Tuning a nanobody against a bacterial DUF3658 protein

The target is a bacterial DUF3658 domain-containing protein, possibly just one domain of it: MLLLDDWDELSASPDEEETALAMSLGAAALDSIDATLLKHARHQWQKAARVVLDAVEAGGFPLSDETRVRVHVRRLIVLAESGALESKGNLRKPRSSEVRLSEHGVAT

The binder is a nanobody that starts as: EVQLVESGGGVVQPGGSLRLSCVASRILSSDSVMAWYRQTPGNQRDWLATIFGSGRTYYADSVKGRFTVSRDNAKNTVYLQMNSLRPEDTALYYCRDLVSNYWGQGTLVTVSS

The two are predicted to dock like this:
């Protein structure tokens, strides 16, 4: 899994392949990915890579599908920037960064 | 590429209300995630509120209960309704597409007697 290796980094913006997959999945599937990521997040700090891999496995996706892994990392970043999660480190390097559930965001 | 244009800023007295709009140059898909930020001179942009395509929202504690984010996909527009405004709400307000990472130019809100 190249993105989850210590040397790899998710692009700052989605590339054509990531964008195409996200568009083909649609809003309901992306919401399901978000919910699954949040379900595997804890109030304790934990590696972003662990949350991503747990969510990919829970969704039944092949672990070799690197584009799906990139979409999951992108959604984790969106969740962190949305206020649903807190983060530390560079989430574009999931093995070197951490997330936890936010105490300050409120879903409505 | 998405272009975002904020409007609705202005001068209002404490306790007043304003509604900000953010119009996107392309159709906001149901998978877009839009957020509002504000910035005072010399400081980083502070996150305020987020709205997902599903309508799910998140708010910073500083504005919870006073600000409401909403969206109208037919008009490619996201709104920030700001009530019970305080002098500390004076700032340049930005909208942002969290997926594409594009920002608007900002609209100024001044809360002053």
């Amino acid at each position: 899994m190249l993105l989850l290796d210590d040397w790899d980094e998710l692009s700052a913006s989605p590339d054509e392949e990531e964008t195409a997959l996200a568009m083909s999945l649609g809003a309901a599937a992306l919401d399901s990915i978000d919910a699954t990521l949040l379900k595997h997040a804890r109030h304790q700090w934990q590696k972003a890579a662990r949350v991503v891999l747990d969510a990919v496995e829970a969704g039944g996706f092949p672990l070799s599908d690197e584009t799906r892994v990139r979409v999951h990392v992108r959604r984790l970043i969106v969740l962190a920037e949305s206020g649903a999660l807190e983060s530390k480190g560079n989430l574009r390097k999931p093995r070197s960064s951490e997330v936890r559930l936010s105490e300050h965001g409120v879903a409505t | 590429e998405v272009q975002l244009v904020e409007s609705g800023g202005g001068v209002v007295q404490p306790g007043g209300s304003l509604r900000l709009s953010c119009v996107a140059s392309r159709i906001l898909s149901s998978d877009s995630v839009m957020a509002w930020y504000r910035q005072t001179p010399g400081n980083q942009r502070d996150w305020l509120a987020t709205i997902f395509g599903s309508g799910r929202t998140y708010y910073a504690d500083s504005v919870k209960g006073r600000f409401t984010v909403s969206r109208d996909n037919a008009k490619n527009t996201v709104y920030l309704q700001m009530n019970s405004l305080r002098p500390e709400d004076t700032a340049l307000y930005y909208c942002r597409d969290l997926v594409s990472n594009y920002w608007g130019q900002g609209t100024l809100v001044t809360v002053s007697s």

Both chains are numbered sequentially, without an antibody numbering scheme. The site spans target helices and nearby loops. The binder's CDR1 loop lies by target Ala27 and Leu30, CDR2 reaches from Asp34 across Ser82 to Thr108, and CDR3 meets Val78 and Glu81. All structures and binding changes here are a computer model's predictions, not measurements. Each trial is compared with the parent sequence, the best design up to that point.

Trial 1 combines S29F and Y58T. Binder Ser29 has no steady contact, while Tyr58 rests against target Ala84, Gly105, Val106 and Ala107. The pair is predicted to be helpful and becomes the parent sequence. Phe29 also lacks a steady contact, and Thr58 only grazes target Ser82. Elsewhere, binder Leu28 meets target Met23 and binder Ser54 hydrogen-bonds to target Asp31, though some other contacts go. The loops may settle better, but neither substitution can be credited alone.

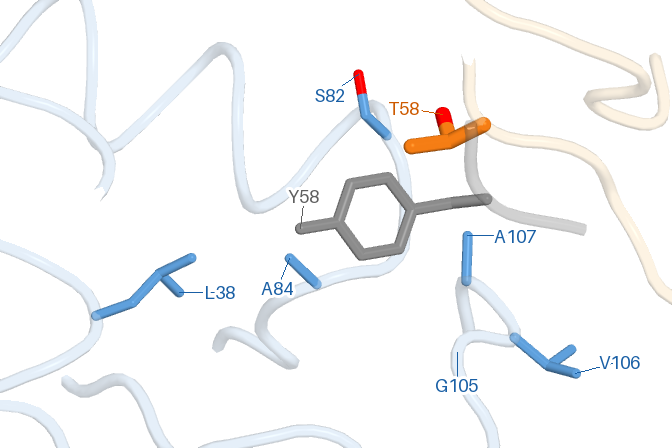
Y58T near target Ser82, Ala84 and Ala107, with the old side chain gray, the new one orange and target residues blue. Dashes in these pictures mark polar contacts in a single prediction; the text goes by what most predictions agree on, which may be fewer bonds.

Trial 2 makes F52K and V99I. Binder Phe52 touches target Val78, and Val99 sits against target Pro14 and Arg74. The prediction is that this is very harmful. The model cannot place the variant reliably. Putting a charge where a ring covered a hydrophobic residue is a plausible cause, though the larger Ile99 may contribute.

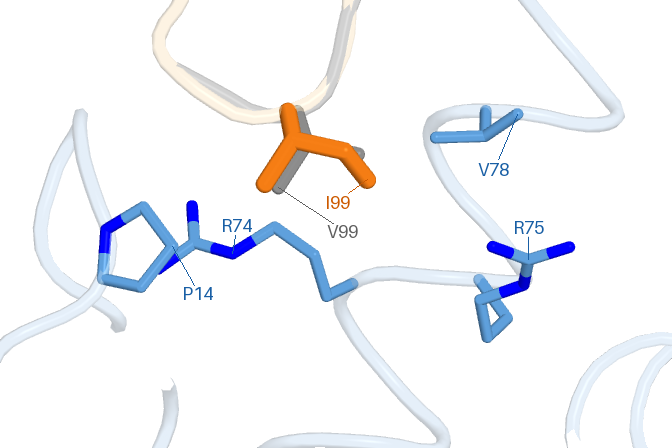
V99I laid onto the parent's pose, beside target Pro14, Arg74, Arg75 and Val78.

Trial 3 brings D31N and T50S. Binder Asp31 brushes target Ala22, Met23, Gly26 and Ala27, while Thr50 contacts and hydrogen-bonds to target Ser82. Together they are predicted to be helpful, and both are kept. Asn31 hydrogen-bonds to the backbone of Ala22. Ser50 stays against Ser82 without its predecessor's bond, and binder Phe52 now touches Ser82 too. A neutral amide may suit the uncharged patch better than aspartate, although its effect is not isolated.

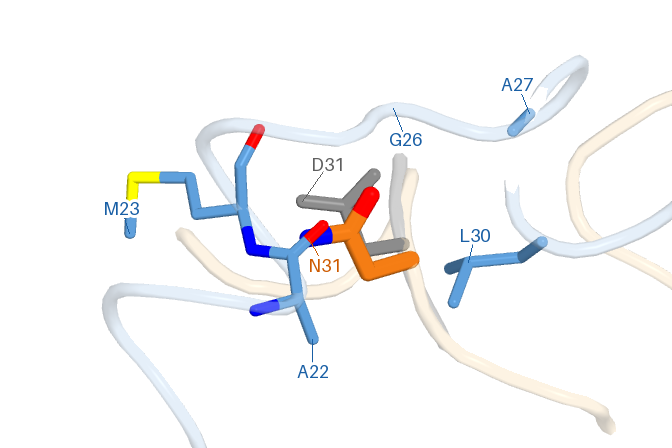
D31N beside target Ala22, Met23, Gly26, Ala27 and Leu30.

Trial 4 tests S100N in CDR3, where the backbone of binder Ser100 hydrogen-bonds to target Ser13. This substitution is predicted to be helpful and joins the parent sequence. Asn100 only skims target Ser13 and Pro14, so its own contacts do not explain the gain. Binder Ser50 acquires a hydrogen bond to target Ser82, which suggests an indirect effect.

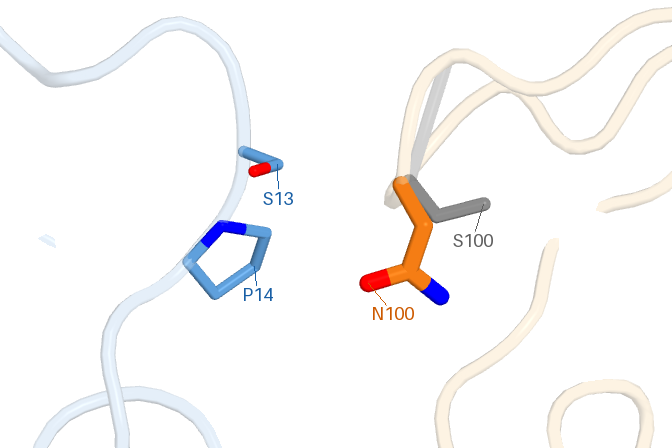
S100N next to target Ser13 and Pro14.

Trial 5 pairs F29T with T58Y. Binder Phe29 has no steady partner, while Thr58 by now hydrogen-bonds to the backbone of target Ser82 and touches Ala107. The combination is predicted to be very harmful. Thr29 grazes target Met23, and Tyr58 lies on target Ala84, Gly105 and Ala107 without the bond to Ser82. Binder Ser50 switches its bond to the Ser82 backbone. The ring may disturb this polar cluster, but as in trial 1, positions 29 and 58 change together.

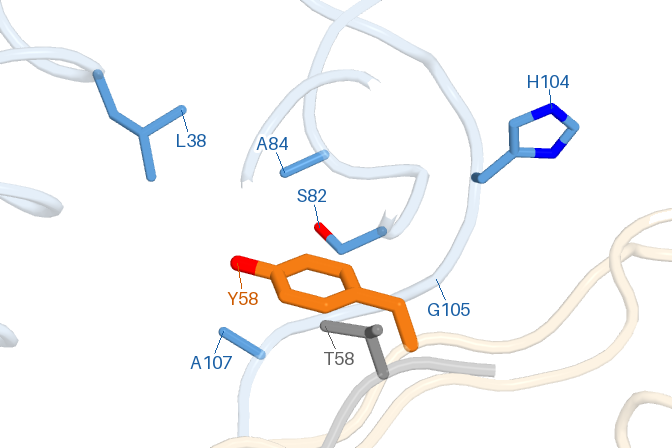
T58Y among target Ser82, Ala84, Gly105 and Ala107.

Trial 6 introduces V33F and S50E. Binder Val33 rests on target Val78, and Ser50 hydrogen-bonds to target Ser82. The model predicts these to be harmful. The nanobody docks differently, with Phe33 against target Arg50, Leu53, Asp54 and Glu57, and Glu50 bonded to the backbone of target Leu63. The original site probably has no room for one or both larger side chains.

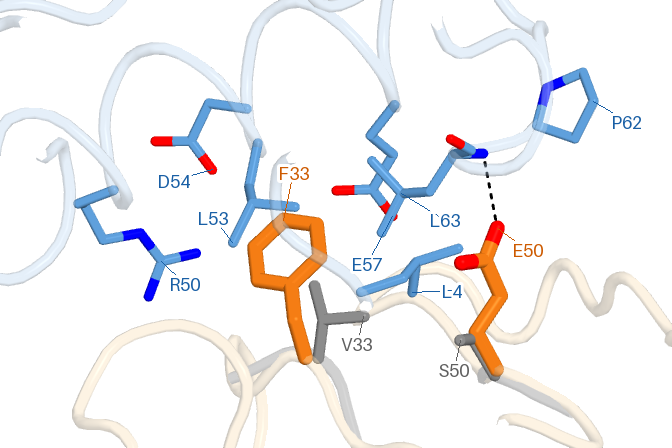
V33F and S50E near target Arg50, Leu53, Asp54, Glu57 and Leu63, with the parent laid onto the variant's pose.

Trial 7 makes V33L and N101D. Binder Val33 touches target Val78, and Asn101 lies lightly against target Ala12. This pair is predicted to be very harmful, and no dependable binding geometry emerges. As in trial 6, extra bulk at position 33 may be at fault, but the new charge at 101 cannot be excluded.

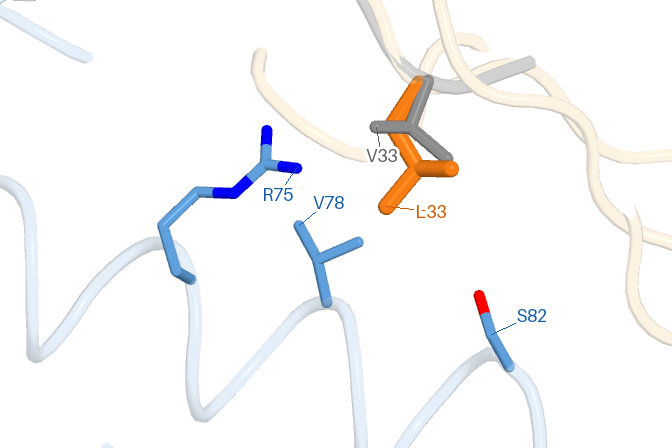
V33L laid onto the parent's pose, near target Arg75, Val78 and Ser82.

Trial 8 combines G53K and N100E. Binder Gly53 just reaches target Ala27, and Asn100 skims target Ser13 and Pro14. The predicted effect is very harmful. The binder adopts another pose, where Lys53 forms a salt bridge with target Asp54 but nears the like-charged Arg50, and Glu100 pairs with target Lys47. A long side chain may not fit where glycine sat, and salt bridges elsewhere do not appear to compensate.

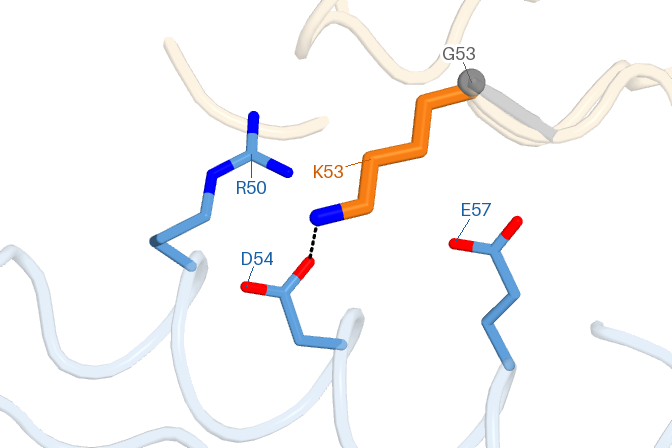
G53K near target Arg50, Asp54 and Glu57, with the parent laid onto the variant's pose.

Trial 9 changes CDR2 with S54N and R56I. Binder Ser54 hydrogen-bonds to target Asp31, while Arg56 forms salt bridges with target Asp31 and Asp34, close to the positive Arg75. These substitutions are predicted to be harmful. Asn54 keeps the hydrogen bond, but Ile56 merely grazes target Ala107, and binder Ser50 loses its bond to Ser82. Leaving the acidic patch without a positive partner is the likeliest cost.

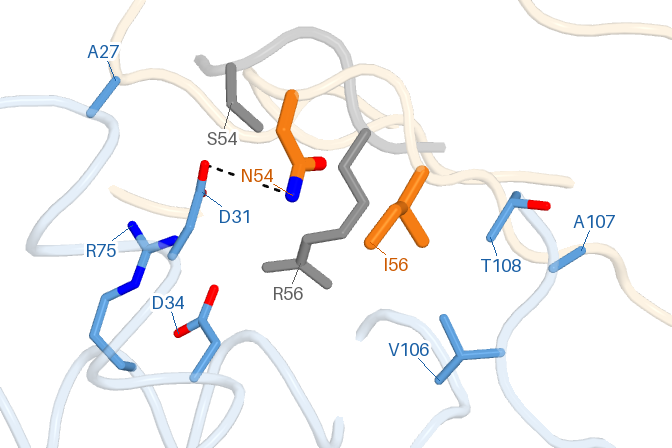
S54N and R56I near target Asp31, Asp34, Arg75 and Ala107.

Trial 10 tests V99W, replacing a binder valine that rests on target Pro14. Tryptophan is predicted to be very harmful here. It reaches target Pro14, Ala22, Val71, Arg74 and Arg75, while binder Ser50 loses its hydrogen bond to Ser82. The ring may wedge the partners out of their best fit, so broader contact need not mean a better interface.

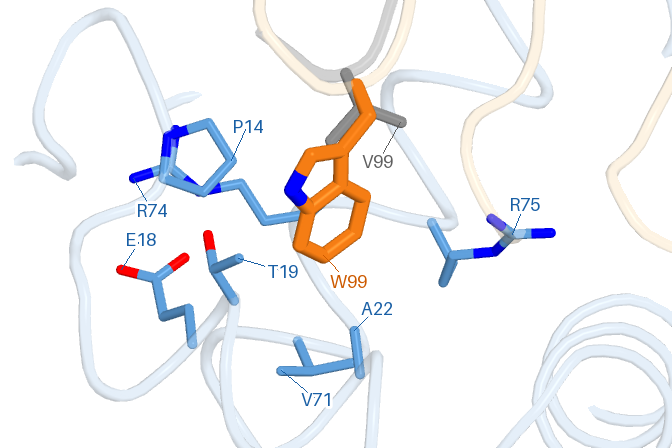
V99W among target Pro14, Ala22, Val71, Arg74 and Arg75.

Trial 11 makes S54L and L98H. Binder Ser54 hydrogen-bonds to target Asp31, and Leu98 covers target Val78. The two are predicted to be harmful. Leu54 lies on target Ala27 and Ala28, while His98 still touches Val78 and hydrogen-bonds to target Glu81. That new bond apparently cannot offset losing the one to Asp31, placing a more polar group on Val78, or both.

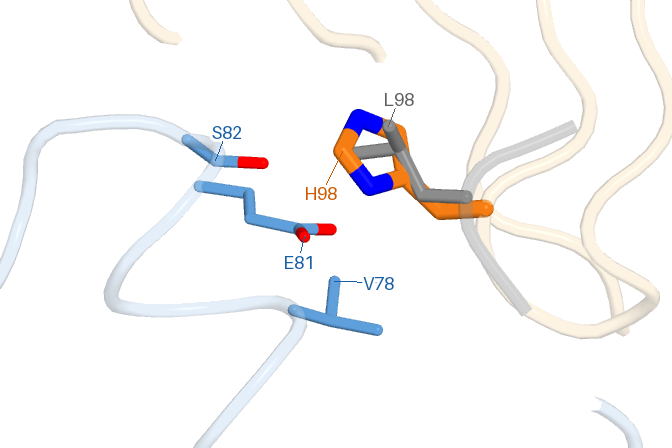
L98H beside target Val78, Glu81 and Ser82.

Trial 12 tests N100H, where binder Asn100 lightly touches target Ser13 and Pro14. Histidine is predicted to be harmless, with no real gain, so the parent sequence stands. His100 rests on Pro14, and binder Asn101 hydrogen-bonds to the backbone of target Ala12. This position seems to have room for either polar side chain.

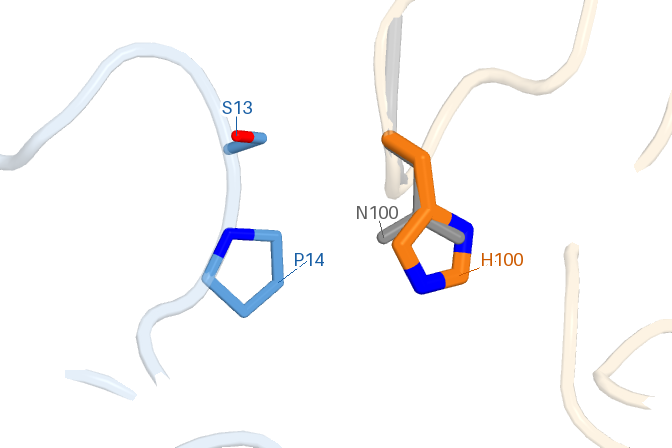
N100H next to target Ser13 and Pro14.

Trial 13 makes R96Y in CDR3, where binder Arg96 forms a salt bridge with target Glu81. On its own, this is predicted to be very harmful. The model finds no convincing placement for the binder. Tyrosine cannot supply the positive charge, which suggests that the salt bridge anchors the complex.

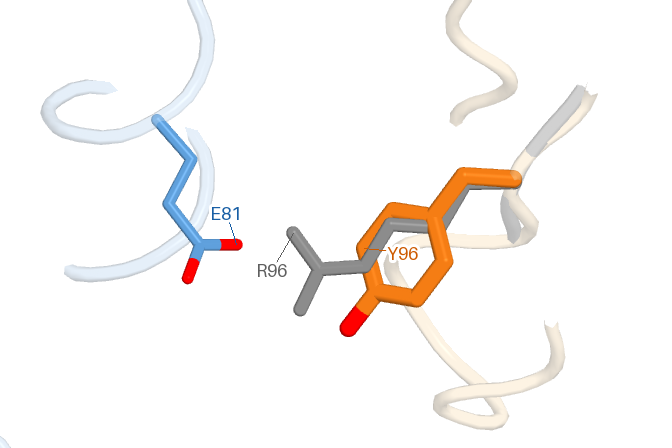
R96Y laid onto the parent's pose, beside target Glu81.

Trial 14 tests N31L. In the current parent, binder Asn31 only brushes target Ala22, Leu30 and Arg75. The swap is predicted to be harmless but no improvement, and Asn31 stays. Leu31 nestles against target Met23, Gly26 and Ala27. This patch appears to accept an uncharged side chain whether polar or hydrophobic.

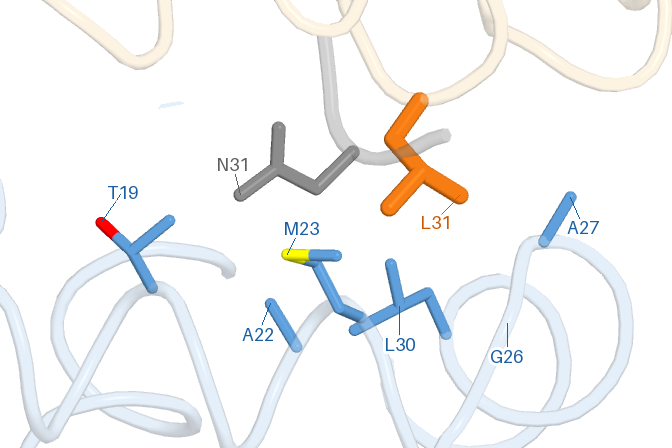
N31L beside target Ala22, Met23, Gly26, Ala27 and Leu30.

Trial 15 pairs N31D with R56K. Binder Asn31 lies near target Ala22, Leu30 and Arg75, and Arg56 bridges target Asp31 and Asp34. The result is predicted to be very harmful, with no reliable pose. Lysine keeps the charge but may not span both aspartates as arginine's broad tip does. Restoring the binder's aspartate could add to the cost, though earlier designs docked with it.

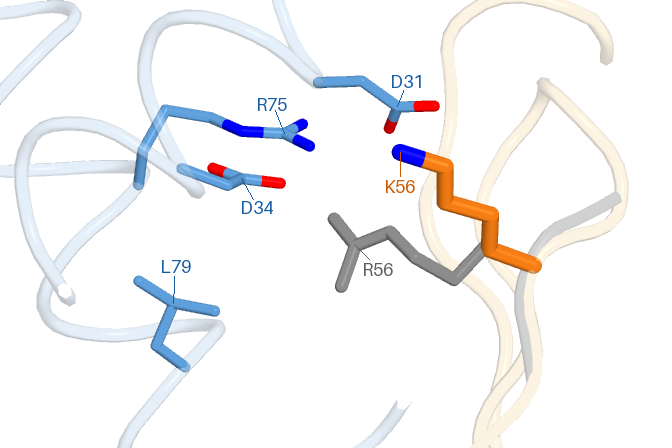
R56K laid onto the parent's pose, near target Asp31, Asp34 and Arg75.

Trial 16 introduces T57Q and V99D. Binder Thr57 grazes target Thr108, and Val99 rests on target Pro14. The model predicts the pair to be very harmful. Gln57 makes a backbone-to-backbone hydrogen bond with target Ala107, and Asp99 forms a salt bridge with target Arg75. However, the pose shifts, separating binder Phe52 from target Val78 and binder Ser54 from target Asp31. The new bonds may pull the nanobody away from more valuable contacts.

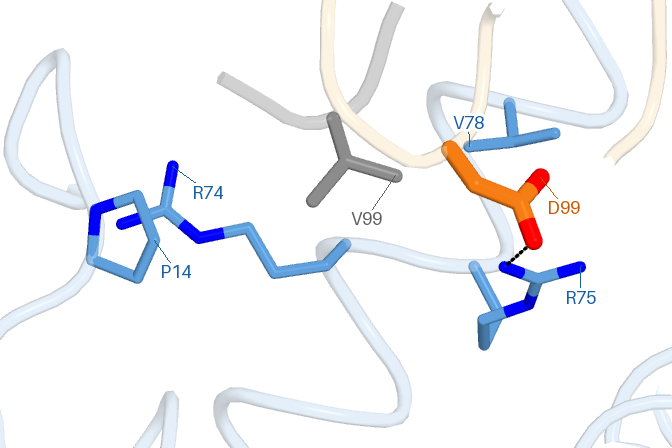
V99D near target Pro14, Arg74, Arg75 and Val78.

Trial 17 makes F52V and L98I. Binder Phe52 lies on target Val78 and Ser82, and Leu98 also covers Val78. These are predicted to be very harmful, and the binder's position becomes uncertain. Both new residues are hydrophobic, so size and shape probably matter: valine is much shorter than phenylalanine, and isoleucine branches closer to the backbone than leucine.

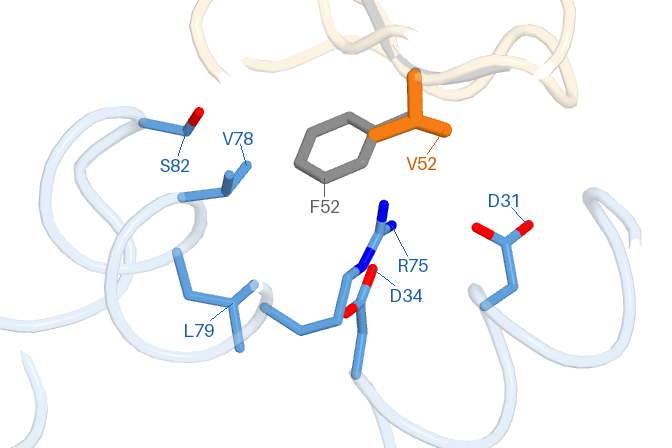
F52V laid onto the parent's pose, near target Arg75, Val78, Leu79 and Ser82.

The best design is the parent sequence from trial 4, carrying S29F, D31N, T50S, Y58T and S100N. It is predicted to bind far better than the start, with a confidently modelled interface.

Its sequence is: EVQLVESGGGVVQPGGSLRLSCVASRILFSNSVMAWYRQTPGNQRDWLASIFGSGRTTYADSVKGRFTVSRDNAKNTVYLQMNSLRPEDTALYYCRDLVNNYWGQGTLVTVSS

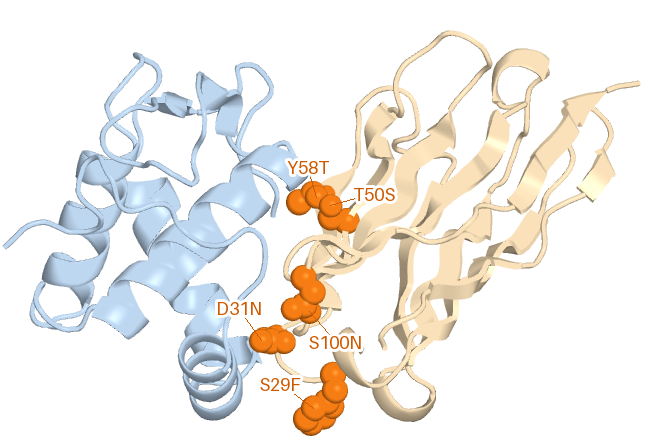
The whole final complex, with the target pale blue, the binder pale orange and side chains that differ from the start as orange spheres.

The predictions favor a fitted hydrophobic cover for target Val78, made by binder Val33, Phe52 and Leu98, with arginines on either side: Arg96 for target Glu81 and Arg56 for target Asp31 and Asp34. They also favor small hydroxyl-bearing side chains, with binder Ser50 and Thr58 bonding to target Ser82 and Ser54 to target Asp31. Binder Trp47 rests on target Ser82 and Gly83, and compact Val99 suits target Pro14. Among these, only positions 96 and 99 are tested singly, so the other preferences are less certain.

There is more latitude at binder position 31, which accepts asparagine or leucine, and at 100, which accepts asparagine or histidine. The predictions argue against replacing either arginine, adding bulk at 33, 50, 53 or 99, reshaping the cover over Val78, and adding charges that form new salt bridges at the expense of the established pose.